Our target was the single-stranded DNA-binding protein of Synechococcaceae cyanobacterium SM2_3_2: MNQVILIGHLTANPESRYFASGANVTHFRIAVDRPKPRENQPQTDFFHCQAWGKLGDIISEFTRMGHQVAVQGSIHIESYDYEGQLRWKTYVKAENVRFLTSKAEATRLTEVREATAV

The starting nanobody, numbered sequentially along its chain, was: QVQLQESGGGLVQAGGSLRLTCALSERDLSRYLVGWFRQPPGKEREFVASLKWRSGNTHYTDSVKGRFTISRDNAENTLYLQMNSLKTEDTAVYYCAARRFNYGSDSSGRFYWGQGTQVTVSS

Folding the sequences together gives this model.
Amino acid sequence: MNQVILIGHLTANPESRYFASGANVTHFRIAVDRPKPRENQPQTDFFHCQAWGKLGDIISEFTRMGHQVAVQGSIHIESYDYEGQLRWKTYVKAENVRFLTSKAEATRLTEVREATAV
Amino acid sequence: QVQLQESGGGLVQAGGSLRLTCALSERDLSRYLVGWFRQPPGKEREFVASLKWRSGNTHYTDSVKGRFTISRDNAENTLYLQMNSLKTEDTAVYYCAARRFNYGSDSSGRFYWGQGTQVTVSS
Repeated sequence: MNQVILIGHLTANPESRYFASGANVTHFRIAVDRPKPRENQPQTDFFHCQAWGKLGDIISEFTRMGHQVAVQGSIHIESYDYEGQLRWKTYVKAENVRFLTSKAEATRLTEVREATAV
Repeated sequence: QVQLQESGGGLVQAGGSLRLTCALSERDLSRYLVGWFRQPPGKEREFVASLKWRSGNTHYTDSVKGRFTISRDNAENTLYLQMNSLKTEDTAVYYCAARRFNYGSDSSGRFYWGQGTQVTVSS
């Protein structure tokens, strides 16, 4: 059994990659506040997530930085070689996502972001 | 079904600029992701940039961020790729591509392709 459920806010707009095969992946990062952090400990955990195919398209189209989502998926840990050193990356492979930001708040966040980007 | 025609390729010196153009024959692009792929010599076709037609949202592969700009002319159904600060590793055949979003019962995820246009960057 490999299952994780997270509720958090996107730290940036999702980023998508598209492959000539027709496959697609959307990467996003969510911030999850710790309930009772001790002084001098991290207040927030950051989870790298990826979503493939239809779910990836939905997330890339309908979520933005600051949006709250619930993510259900699995934890994946991959090792790789970087300049002769063993490195690790951990990510959540999303299987389901629920949007928790209301339509009104989503519109407000979009308007603020567009106004500051100009 | 959608037809794509690229133009604007050619030979350019490193550090130079080039603008690629793609004419798209689809009447309604609102559910399409459009974009550019490239095939370097002896390598597989790789993603360069995409644009969601309805929203205008863009995405770029890391190696071209800050140098390439994808844009559209909605009235002319035309897609552009402005390539600045070109490097020899940008040498490739560039393909315009279009794909419908897979939101619902439409399960088609494949790209429709243009014929490609050669971009050669000399040192």

Every structure and outcome here came from a model's prediction, with nothing measured at the bench.

The first mutant combined Tyr103→Pro and Gly104→Tyr in the binder's CDR3, and predicted binding held. Tyr103 had hydrogen-bonded to target Glu61 and, through its backbone, to target Lys54, which Gly104 only grazed. The mutant could not be placed reliably, so contacts did not explain the tie. The starting design remained the reference, our best so far and the basis for the next mutant.

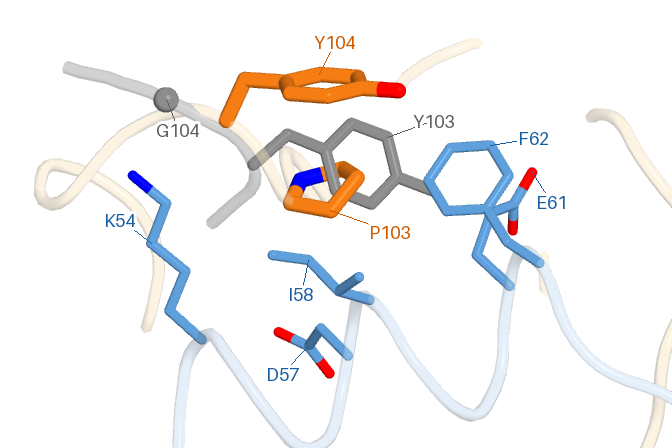
Tyr103→Pro and Gly104→Tyr near target Lys54, Asp57 and Glu61, with old side chains gray, new ones orange and target residues blue. Only one of the repeated predictions is pictured each time, with dashes for its possible hydrogen bonds; a bond that most other predictions lack is treated as absent in the text.

From what the model said, Tyr103→Gly likely diminished binding. It removed the ring that had rested against target Glu61. The new pose was uncertain, but a second glycine beside Gly104 may have left this version of the loop too flexible.

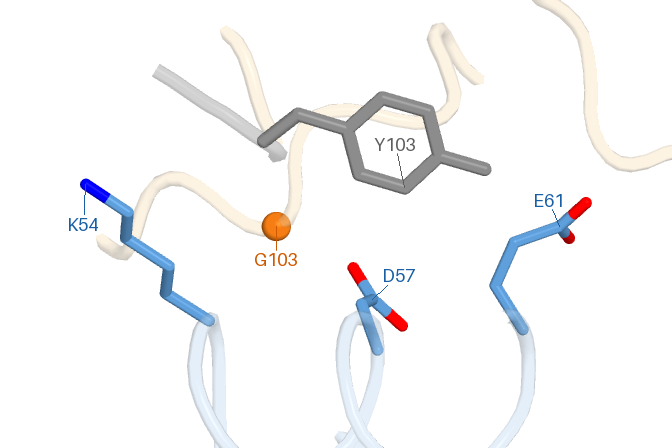
Tyr103→Gly laid onto the reference pose, with target Lys54, Asp57 and Glu61.

In CDR2, His59→Tyr was predicted to be neutral for binding relative to the reference. Histidine had lain against Glu15 and Ser16 on a target strand. Another flat ring might have served equally well, though no dependable pose confirmed that, and histidine stayed.

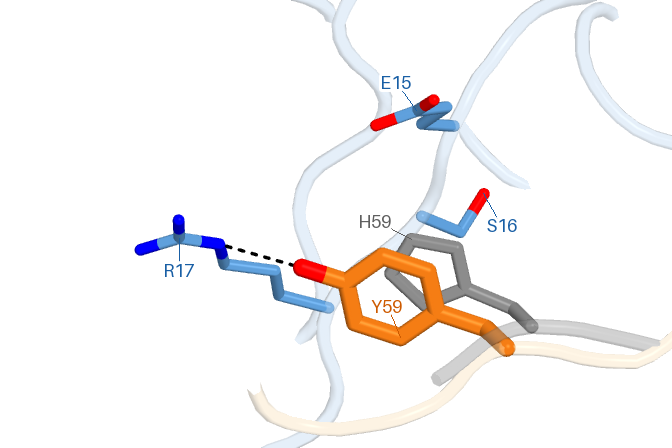
His59→Tyr beside target Glu15, Ser16 and Arg17.

With Phe101→Tyr and Tyr103→Asn together in CDR3, computed binding worsened. One replacement added a hydroxyl to the ring touching target Asp57, and the other put a short amide in place of the ring at target Glu61. The mutant's placement was unclear, and neither could be blamed alone.

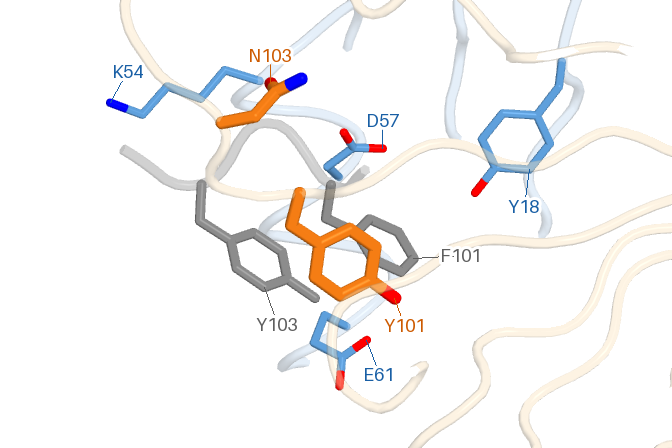
Phe101→Tyr and Tyr103→Asn laid onto the reference pose, with target Tyr18, Lys54, Asp57 and Glu61.

The model suggested that Gly104→Thr likely had no effect on binding. Threonine, like glycine, only brushed target Lys54, so its added bulk and hydroxyl apparently found little to do. The reference stood.

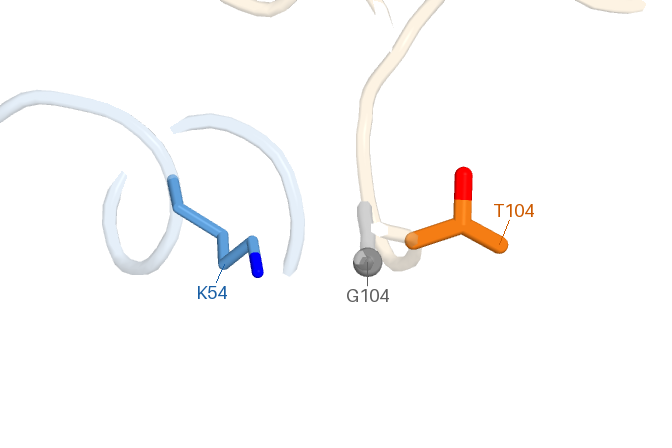
Gly104→Thr near target Lys54.

Nearby, Asn102→Ser was expected to be neutral for binding the target. Serine still leaned on target Lys54 but lost the hydrogen bond from the binder's backbone to target Asp57. That bond therefore seemed dispensable, although the replacement was not kept.

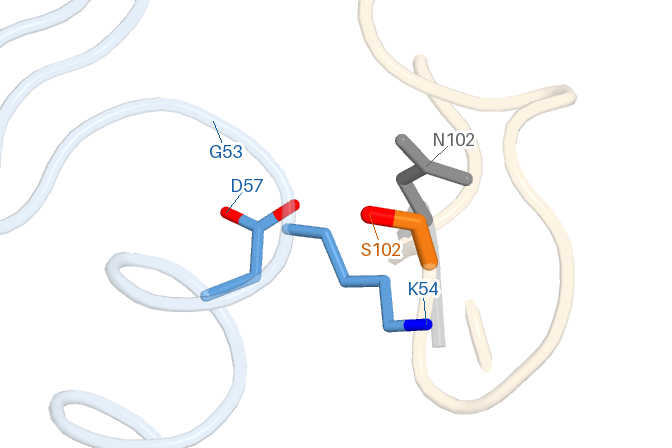
Asn102→Ser with target Gly53, Lys54 and Asp57.

Modelled binding with Phe111→Trp, late in CDR3, held steady. The larger ring kept contact with target Tyr18, reached target Ala20 and hydrogen-bonded to the backbone of target Phe19. The contacts did not reveal why these additions brought no gain, and phenylalanine stayed.

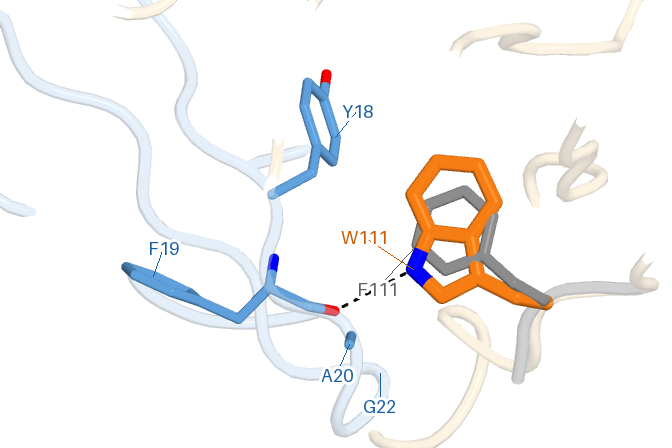
Phe111→Trp with target Tyr18, Phe19, Ala20 and Gly22.

According to the model, Gly104→Ala likely left binding unchanged, and it was not carried forward. Its pose was unresolved, but the result agreed with the threonine mutant: a position that only skimmed target Lys54 seemed to matter little.

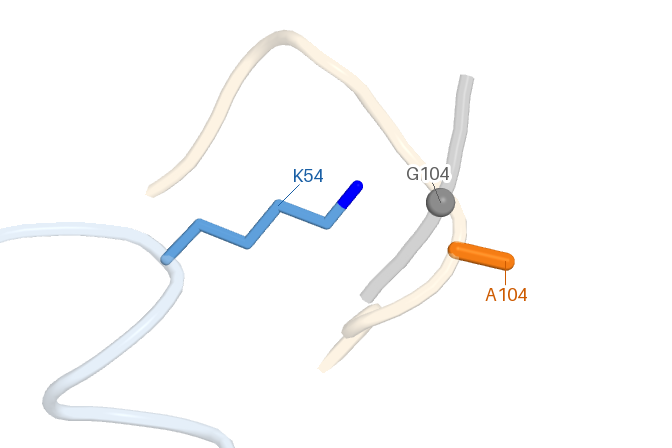
Gly104→Ala near target Lys54.

Asn102→Pro was predicted to benefit binding, and this mutant became the reference. Asparagine had touched target Lys54 and made a backbone hydrogen bond to target Asp57, whereas proline lay against Asp57 and Glu61 on the same helix. Binder Phe101 also came to rest on target Glu61, while Tyr103 ceased to. Because proline's ring restricts the backbone, it may have held CDR3 in a shape suited to the helix.

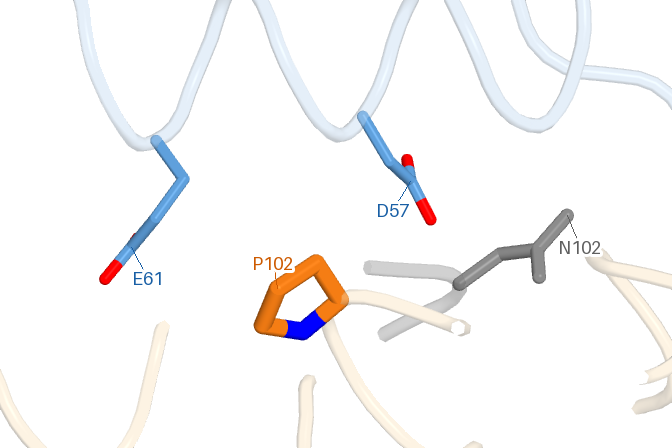
Asn102→Pro with target Asp57 and Glu61, the old binder laid onto the new pose.

With Arg99→Ser and Phe111→Leu, both in CDR3, predicted binding worsened sharply. Both original residues had pressed against target Tyr18, and Arg99 had formed a salt bridge with target Asp57. Serine offered no charge and leucine no aromatic face. Either loss could have mattered, and no reliable pose emerged.

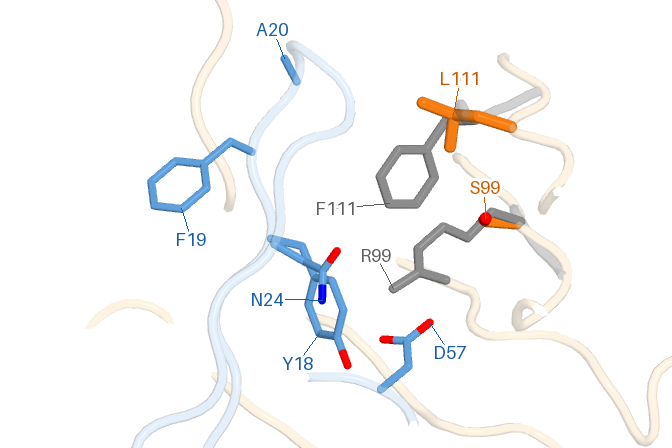
Arg99→Ser and Phe111→Leu laid onto the reference pose, with target Tyr18, Asn24 and Asp57.

By the model's account, Pro102→Gly likely diminished binding greatly. The ring that had met target Asp57 and Glu61 was gone, and the binder's placement became uncertain. Exchanging the most constrained residue for the most flexible plausibly cost the loop its shape.

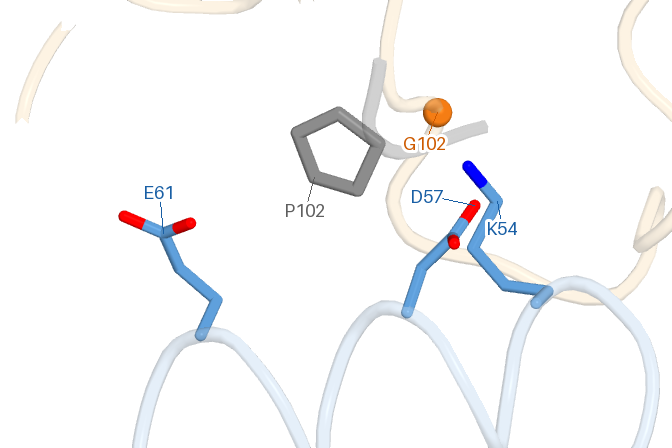
Pro102→Gly with target Lys54, Asp57 and Glu61.

Ser50→Ala in CDR2, paired with Tyr103→Gly, was computed to be beneficial, and both replacements entered the reference. Alanine kept serine's contact with target Tyr18, offering that ring a less polar neighbor. Tyr103 had by now only skirted target Lys54 and Asp57, whereas glycine hydrogen-bonded to Asp57 through its backbone. Framework residues Phe47 and Tyr60 gained contacts with target Arg17, although binder Asp62 approached the like charge of target Glu15, and Pro102 left target Glu61.

Recall that Tyr103→Gly alone had been unfavorable. Proline next door may have made glycine acceptable, or Ala50 may have outweighed its cost, so neither replacement could take sole credit.

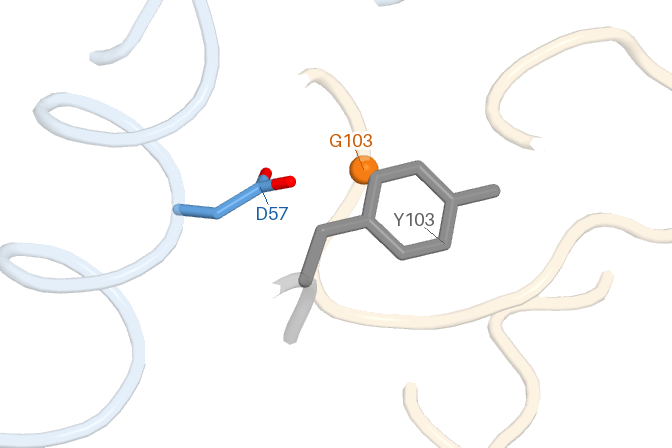
Tyr103→Gly beside target Asp57.

Predicted binding with Leu33→Gly, in CDR1, fell steeply. Leucine had been one of several side chains surrounding target Tyr18. Removing it probably opened a gap in that hydrophobic lining, though there was no trustworthy pose to inspect.

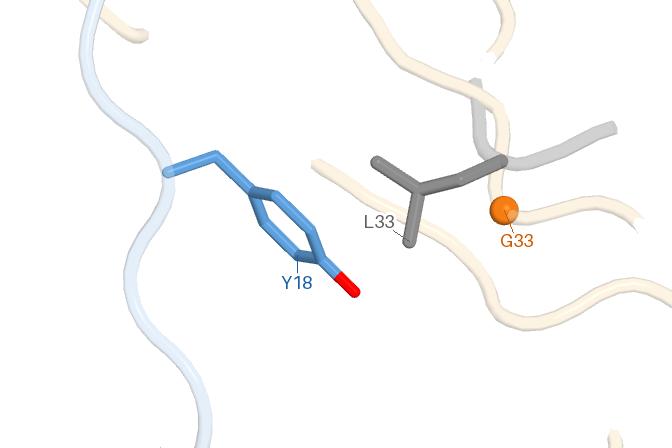
Leu33→Gly beside target Tyr18.

The model indicated that Pro102→Val with Gly109→Ala, both in CDR3, likely diminished binding. Proline had rested on target Asp57, but valine made no lasting contact, and Gly103 lost its hydrogen bond to that aspartate. Position 109 just brushed target Gly22 either way. New contacts from binder Lys52 and His59 did not compensate. Losing proline seemed the likelier cause, though this pair did not isolate it.

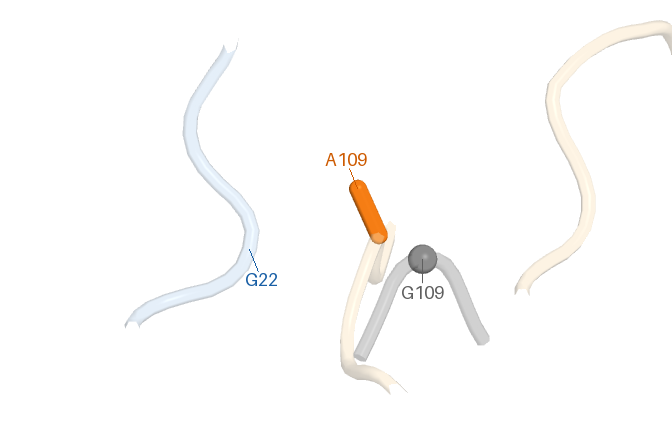
Gly109→Ala near target Gly22.

Pro102→Tyr was expected to be strongly detrimental relative to the reference. A bulky aromatic side chain replaced the compact ring at target Asp57, and the model settled on no clear pose. Since tiny glycine had also fared badly here, backbone restraint looked a better explanation than size alone.

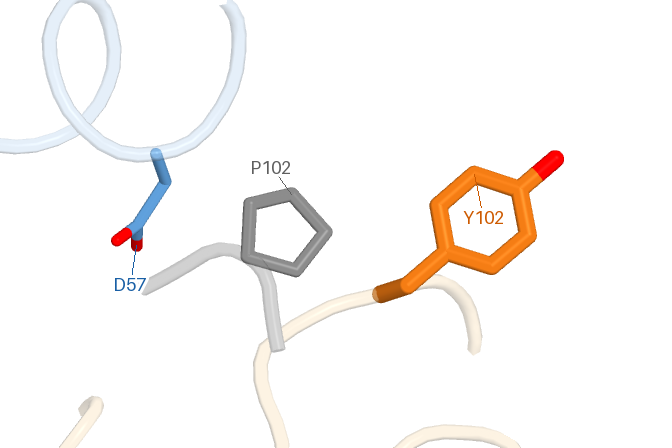
Pro102→Tyr laid onto the reference pose, with target Asp57.

With Leu33→Ile and Phe111→Tyr, computed binding became far worse. Both original residues had touched target Tyr18, and Phe111 had also met target Gly22. Shifting a branch and adding a hydroxyl were modest changes, suggesting a closely fitted site, but the pose was doubtful and their effects could not be separated.

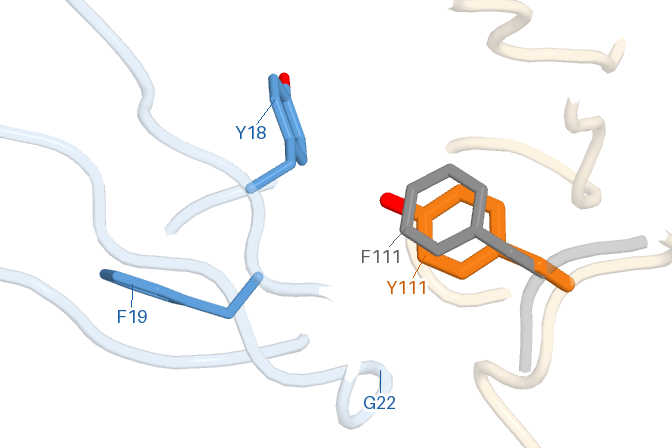
Phe111→Tyr with target Tyr18, Phe19 and Gly22.

From what the model said, Lys52→Ser in CDR2 likely enhanced binding, and it was kept. Lysine had lain against target Ser60 and hydrogen-bonded to it, while serine bonded to target Glu61. Binder Arg54 gained a salt bridge to Glu61 and contact with target Phe62, and binder Asn57 bonded to the backbone of Ser60, although His59 lost touch with target Glu15. The shorter side chain may have let its neighbors settle against the helix.

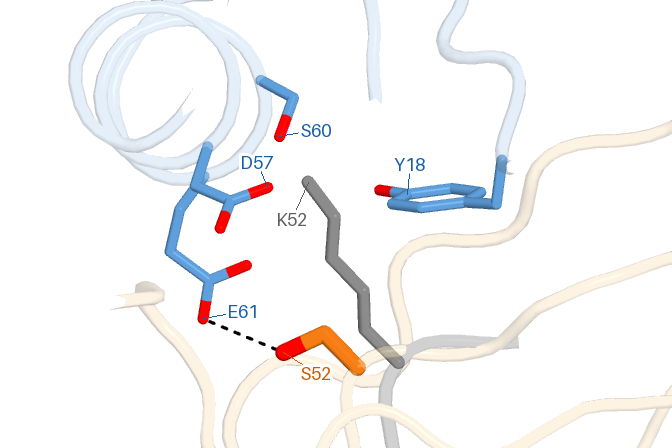
Lys52→Ser with target Tyr18, Asp57, Ser60 and Glu61.

That mutant was the best overall, with predicted binding far better than at the start. It carried Ser50→Ala, Lys52→Ser, Asn102→Pro and Tyr103→Gly: QVQLQESGGGLVQAGGSLRLTCALSERDLSRYLVGWFRQPPGKEREFVAALSWRSGNTHYTDSVKGRFTISRDNAENTLYLQMNSLKTEDTAVYYCAARRFPGGSDSSGRFYWGQGTQVTVSS

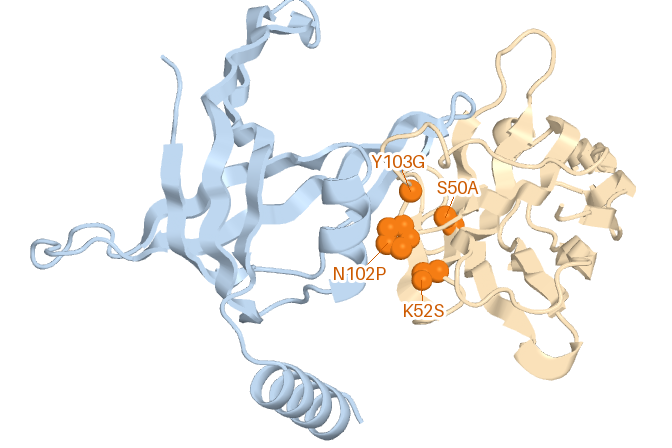
The whole final complex, with the target pale blue, the binder pale orange and side chains that differ from the start as orange spheres.

So what did this target want from a binder? Around target Tyr18, the predictions favored a snug, largely hydrophobic lining of Leu33, Phe37, Phe47, Ala50 and Phe111, with framework Arg45 and Trp113 covering target Ala20. At the target's acidic helix, they favored positive charges, Arg99 for Asp57 and Arg54 for Glu61, supported by aromatic Phe101 and a small hydrogen-bonding side chain at binder position 52. They preferred proline at 102, probably for loop shape, since it was not among the final direct contacts. Glycine at 103 was favored only alongside Pro102 and Ala50.

The predictions argued against replacing that proline, stripping the side chain from Leu33, or making the paired replacements tried at 99 and 111 or at 33 and 111. Extra bulk at 59, 104 or 111 brought no predicted gain, even where it added contacts.